Researcher: The target is the KEOPS complex Pcc1-like subunit from Acidianus: MKANIKIVADSYYAKEIVESMKIDNVDIPKGMDIKMSYTKNQIIVELSIEVTSSKSILTLRNTADEILEQITLLNNLLQKKDR

The starting antibody Fv, numbered sequentially along its heavy (HC) and light (LC) chains, is: VH: QVQLQQSGPGLVKPSGTLSLTCAVSGASIINVPNLSWVRQSPGRGLEWIGGIYIKGITKYSPSLKSRVTMSVDQPKNQFSLHLTSVTAADTAVYYCARRQLSNLYWGQGTLVTVSS VL: DIQLTQSPSSLSVSVGDRVTITCRASQAISTFFAWYQQKPGKAPKLLLYAASVLKSGVPSRFSGSGSGTDFTLTISSLQPEDFATYYCQHYYYEIFFGGGTKVEIK

Co-folded model of the target and the binder:
Amino acid sequence: MKANIKIVADSYYAKEIVESMKIDNVDIPKGMDIKMSYTKNQIIVELSIEVTSSKSILTLRNTADEILEQITLLNNLLQKKDR
Amino acid sequence: QVQLQQSGPGLVKPSGTLSLTCAVSGASIINVPNLSWVRQSPGRGLEWIGGIYIKGITKYSPSLKSRVTMSVDQPKNQFSLHLTSVTAADTAVYYCARRQLSNLYWGQGTLVTVSS
Amino acid sequence: DIQLTQSPSSLSVSVGDRVTITCRASQAISTFFAWYQQKPGKAPKLLLYAASVLKSGVPSRFSGSGSGTDFTLTISSLQPEDFATYYCQHYYYEIFFGGGTKVEIK
């Protein structure tokens, strides 16, 4: 059984942020898949994890929170630089 | 797989400038969102010196910001640390690091000794 | 400015012991928190991130908990390879480290 989270974030810097955040499978929590993509003005992140315990759900939530905070950090830095 | 290789002199005279370089392989440095220098000494443990973020944006530790600069050399796929006006208190093992999501990739470390 | 106060500074323990290391932030933090293991002559190795998520390949005897200002690393049954120095870290774009906890053989 899999659990999923989808993040859709608005950003004028969607391409730059996604390309800088590319993730390889070596460092992903066991049983998790993370896919990142972008449109011109949106960042799309899809996370899934194979649920084997209650820890699986916590791992999914915490990883999604970290990704969202990283997106926010990079977007804020790029906005400041462009001002 | 991303790897970091450090280079630079291990001995620096007092009042001189400490200069270290970190070469990145396995990824383009312009795409790396978080590059850092960290040092470690017996008296202070691990200490973040500063970081380079997307598009060359830099942040430095407040305690070191008057003496530190960092730069990126995109053609060589390298980033560098410069720390001026060094004293014996700057003797430490210096690490470069990059972050991709939750993982840090550490360089091998360079012991830099500040001595006459 | 965030300060991380790690305790204890050292532990003298035996194989099989349960080990608890704490880290306190000087103010509530809303970003991520990590634990590192370091052996002499080596770079630090990430054990946990996001306060409680084990990095791939880290044994399940390691666990982390906490939020706000109080964070804990636990080793449920210490193994010989676990004698090392442990560091807490708050990470965002500025990075803060605790002072370290040396875990030594009794």

Modeller: All structures and outcomes here are computed predictions, with no binding measurements behind them.

Researcher: Take HC P33->I/K55->R. P33 rests against target S20 and L74, and K55 against L78 and K81. I claim this impairs recognition. True?

Modeller: Not true; predicted recognition improves, and this candidate becomes the incumbent. I33 has no steady contact, while R55 forms a salt bridge with target E16. That charge pairing may explain the gain.

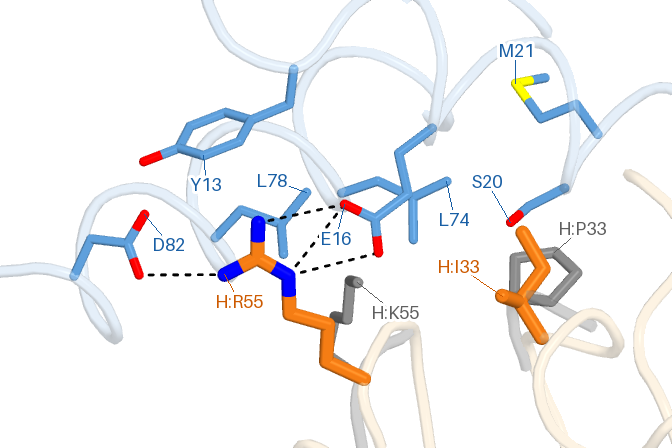
HC K55->R/P33->I near target E16, S20 and L74, with old side chains gray, new ones orange and target residues blue. These views use one predicted model apiece and draw its polar contacts as dashes; the text goes by what most predictions agree on, which may be fewer bonds.

Researcher: Would HC N34->E/Q100->H with LC T31->V help or hurt? Only Q100 reaches the target, grazing D27.

Modeller: Hurt, in the prediction. H100 hydrogen-bonds to target M21's backbone and V31 meets N62, D65 and E66, but LC Y93 loses target E69. E34 finds no partner, and its charge may be unwelcome near this acidic surface.

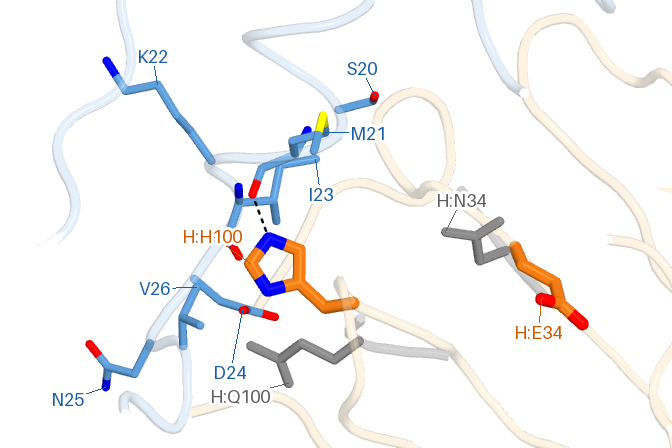
HC Q100->H/N34->E near target M21 and V26.

Researcher: Would LC T31->V/F32->S/S52->F make binding worse or better? F32 lies against target D65 and E69; the others lack steady contacts.

Modeller: Better, as modelled, so all three carry forward. F52 covers target K55, L58, T59 and N62, V31 touches N62, and S32 hydrogen-bonds to E69. Plausibly, a ring suits that helix face, while a small hydroxyl suits the carboxylate.

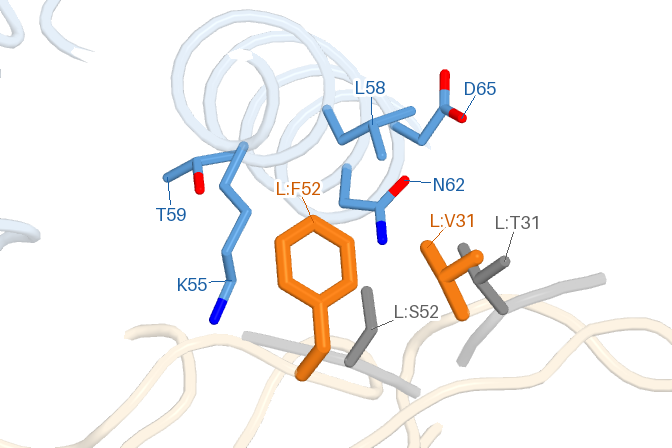
LC S52->F/T31->V near target K55, L58, T59 and N62.

Researcher: Next is HC G26->N/R55->I with LC A50->W. G26 skims target N25, R55 now pairs with E16 and D82, and A50's backbone bonds to N62. Recognition suffers: true?

Modeller: True, it is predicted to suffer. N26 has no steady partner, I55 gives up the salt bridges, and W50 lies against target T63 and E66 as HC S102 loses its E66 bond. Either loss could contribute.

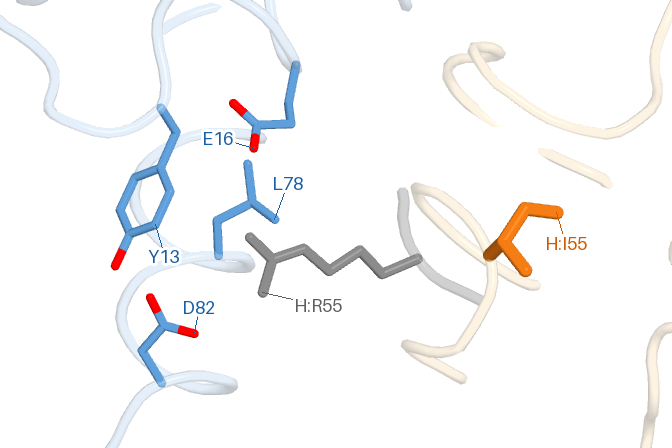
HC R55->I near target E16 and D82.

Researcher: Does HC I54->T/N103->V with LC S30->K help or hurt? I54 contacts target E16, I17, L74 and L78, N103 touches D27, and S30 hydrogen-bonds to E69.

Modeller: It is expected to hurt. T54 keeps only target L78, V103 loses D27, and K30 touches E69 without a salt bridge. Threonine is probably too small and polar for that hydrophobic patch.

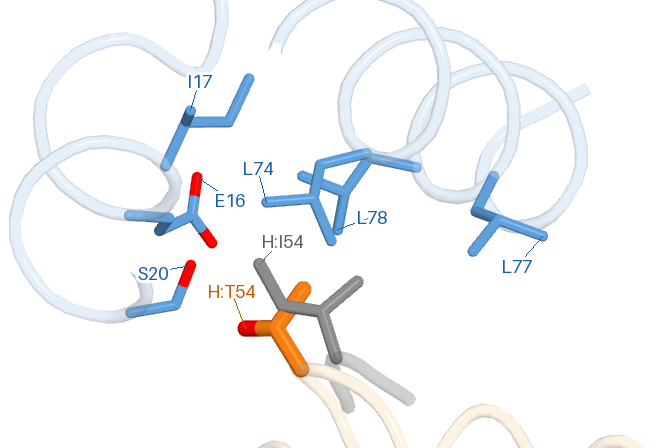
HC I54->T near target I17, L74 and L78.

Researcher: Suppose HC R55->K with LC S32->F/F52->S restores those starting residues. R55 pairs with target E16 and D82, S32 bonds to E69, and F52 covers the L58 patch. Worse or better?

Modeller: Far worse, by prediction. K55 lies along target L78 and K81 without salt bridges, F32 presses against E66, E69 and Q70, and S52 covers less despite bonding to N62. Their individual costs cannot be separated.

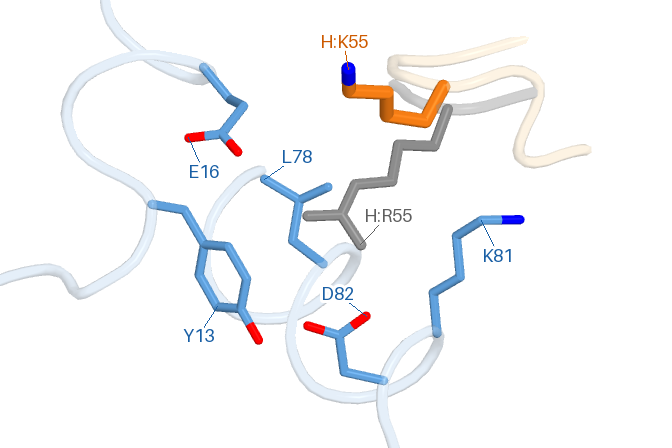
HC R55->K near target E16, L78, K81 and D82.

Researcher: HC R55->F with LC S32->V replaces the same partners of target E16, D82 and E69. Is it true that recognition would weaken?

Modeller: True, and sharply so in the model. F55 contacts target E16, L78 and K81, and V32 contacts E66 and E69. Both put nonpolar groups beside carboxylates, a likely mismatch.

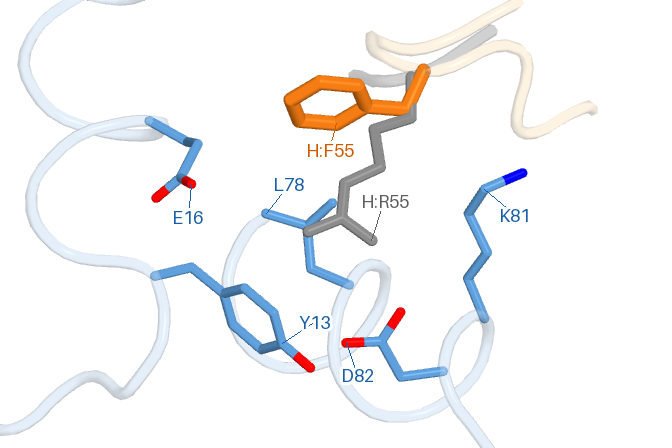
HC R55->F near target E16, L78 and K81.

Researcher: Help or hurt for HC Y105->L with LC S32->I/F52->H? Y105 bonds to target N25's backbone, S32 to E69, and F52 spans K55, L58, T59 and N62.

Modeller: The prediction is hurt. H52 keeps those neighbours and adds hydrogen bonds to target T59 and N62, but L105 loses contact and I32's side chain cannot bond to E69. The missing hydroxyls may outweigh histidine's additions.

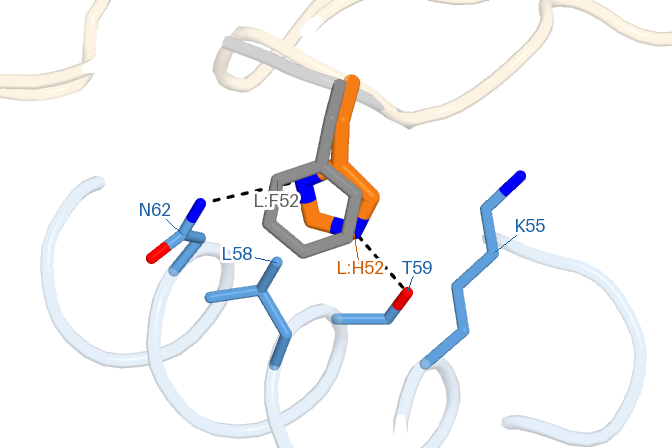
LC F52->H near target K55, L58, T59 and N62.

Researcher: Consider HC S102->N with LC S30->P/K55->R. The serines bond to target E66 and E69 respectively, and LC K55 pairs with D27. Worse or better?

Modeller: Neither, computationally, so the incumbent stays. N102 brushes the target's V26 to P29 loop, P30 touches E69, and LC R55 preserves the salt bridge. Those serine bonds look dispensable, perhaps offset by HC R98 pairing with target D24.

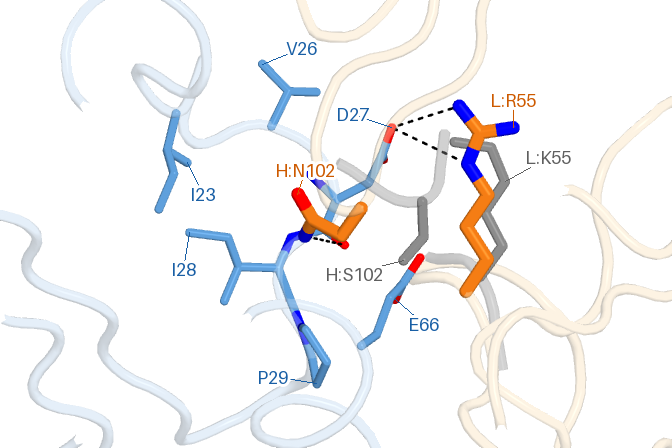
HC S102->N and LC K55->R near target D27 and E66.

Researcher: HC R55->S/N103->S changes the residues meeting target E16 and D82, and D27. That impairs recognition: true?

Modeller: Not true; predicted recognition holds about steady, and the incumbent remains. S55's backbone bonds to target K81, S103 still touches D27, and HC R99 pairs with E66. These may compensate, so R55's salt bridges are not indispensable.

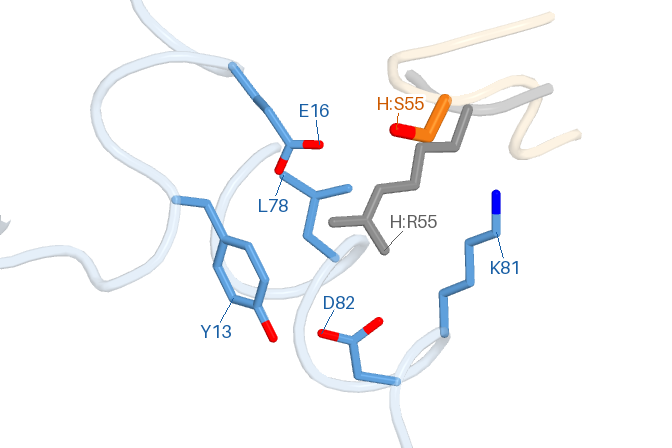
HC R55->S near target E16, K81 and D82.

Researcher: Would HC I54->L/N103->K with LC A51->V help or hurt? I54 occupies the target's I17, L74 and L78 patch, N103 touches D27, and A51 grazes N62.

Modeller: Help, the model says, giving a new incumbent. L54 shifts to target S20, while HC I33 settles against S20 and L74. K103 and V51 make only glancing contact. A better fit around S20 is possible, but the contacts offer no clear explanation.

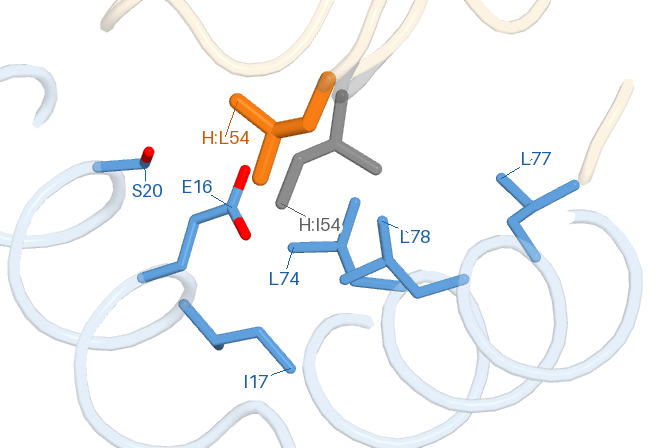
HC I54->L near target S20 and L74.

Researcher: Is HC R98->Y/Q100->L with LC S32->D worse or better? R98 pairs with target D24, Q100 now bonds to the D24 and V26 backbone, and S32 to E69.

Modeller: Predicted binding is much worse. Y98 and L100 lose their hold on the target, and D32 sits close to its E66 and E69. Lost polar bonds and like-charge repulsion probably combine.

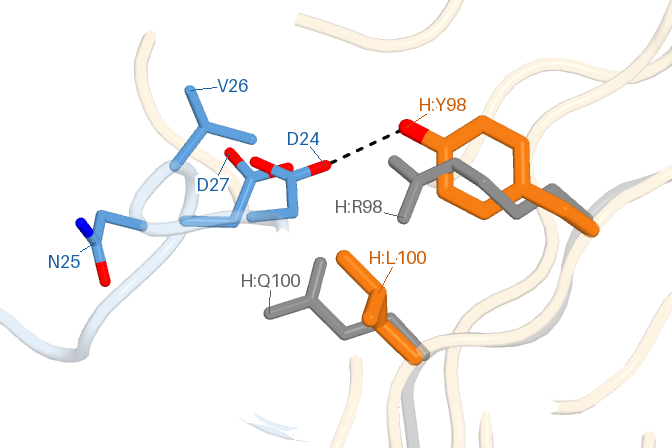
HC Q100->L/R98->Y near target D24 and V26.

Researcher: In HC I57->T/S102->M, I57 starts against target L77, L78 and K81, and S102 bonded to E66. True or not: recognition declines?

Modeller: True, as computed. T57 retains only faint contact, and M102 lies among target E66, E69 and Q70. Since S102->N was tolerated in an earlier combination, lost hydrophobic contact at 57 or methionine's poor match to polar neighbours seems likelier than the missing bond alone.

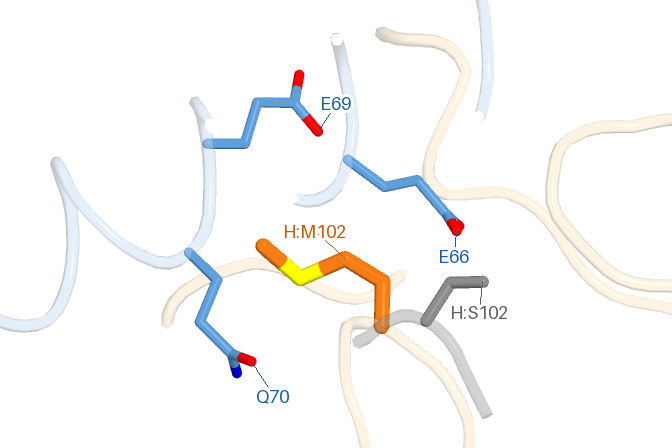
HC S102->M near target E66, E69 and Q70.

Researcher: Does LC V53->I/Y91->A/Y93->L help or hurt? V53 touches target P29, Y91 skims E69, and Y93 covers L73 and L77.

Modeller: It is predicted to help and becomes the incumbent. I53 also reaches target T59, L93 keeps both leucines, and A91 stays marginal. LC Y92 gains target E69 and L73, perhaps because smaller neighbours give it room.

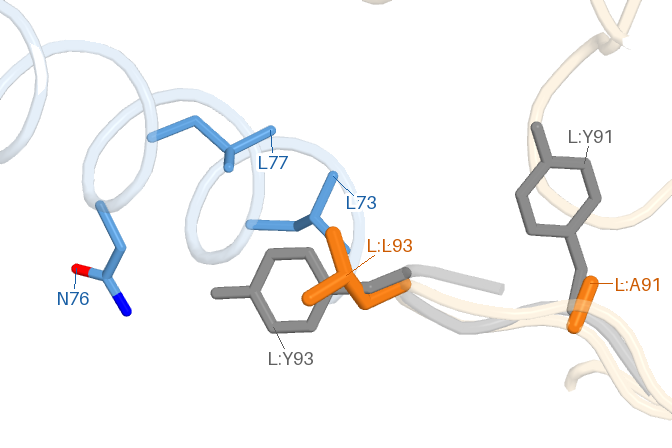
LC Y93->L/Y91->A near target L73 and L77.

Researcher: What about HC L54->M with LC Y49->P/V51->A? L54 meets target S20 and L74, framework Y49 brushes I28, P29 and E66, and V51 grazes N62. Worse or better?

Modeller: Far worse in the prediction. M54 adds target E16 and L78, and A51 still grazes N62, but P49 makes no steady contact. LC F52 loses target L58 and T59, and LC I53 loses P29, suggesting that proline distorts the adjoining loop.

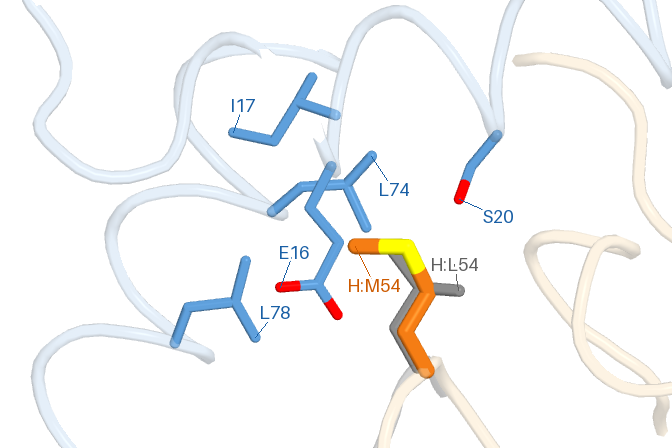
HC L54->M near target E16, S20, L74 and L78.

Researcher: Which design comes out best?

Modeller: The candidate that added LC V53->I/Y91->A/Y93->L, predicted to be far better than the start, with a confidently modelled interface: VH: QVQLQQSGPGLVKPSGTLSLTCAVSGASIINVINLSWVRQSPGRGLEWIGGIYLRGITKYSPSLKSRVTMSVDQPKNQFSLHLTSVTAADTAVYYCARRQLSKLYWGQGTLVTVSS VL: DIQLTQSPSSLSVSVGDRVTITCRASQAISVSFAWYQQKPGKAPKLLLYAVFILKSGVPSRFSGSGSGTDFTLTISSLQPEDFATYYCQHAYLEIFFGGGTKVEIK

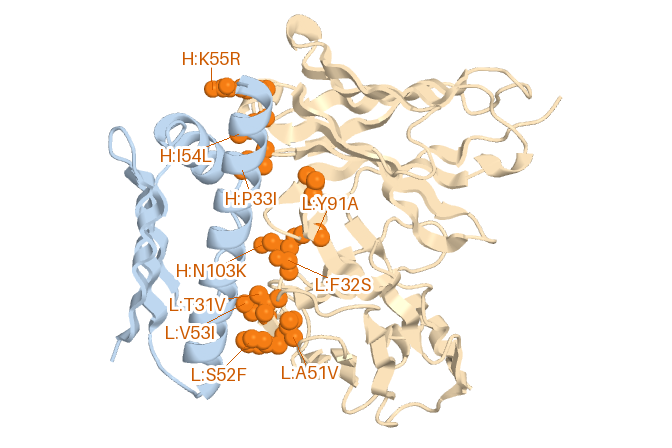
The final complex, with the target pale blue, the binder pale orange and side chains that differ from the start as orange spheres.

Researcher: What does this target want from a binder?

Modeller: The predictions favor hydrophobic side chains over its helical patches. HC I33 and L54 cover target S20 and L74, HC Y53 and I57 with LC Y92 and L93 cover L73, L77 and L78, and LC F52 and I53 cover L58, T59 and P29.

Its acidic residues favor positive charges or hydrogen-bond donors: HC R55 for target E16 and D82, HC R98 and Q100 around D24, HC Y105 and LC K55 for D27, and a small serine at LC 32 for E66 and E69.

The predictions argue against acidic or nonpolar residues at LC 32, nonpolar ones at HC 55, threonine at HC 54 or 57, and proline at LC 49. Mutations always came in groups, so each single-position preference remains an inference.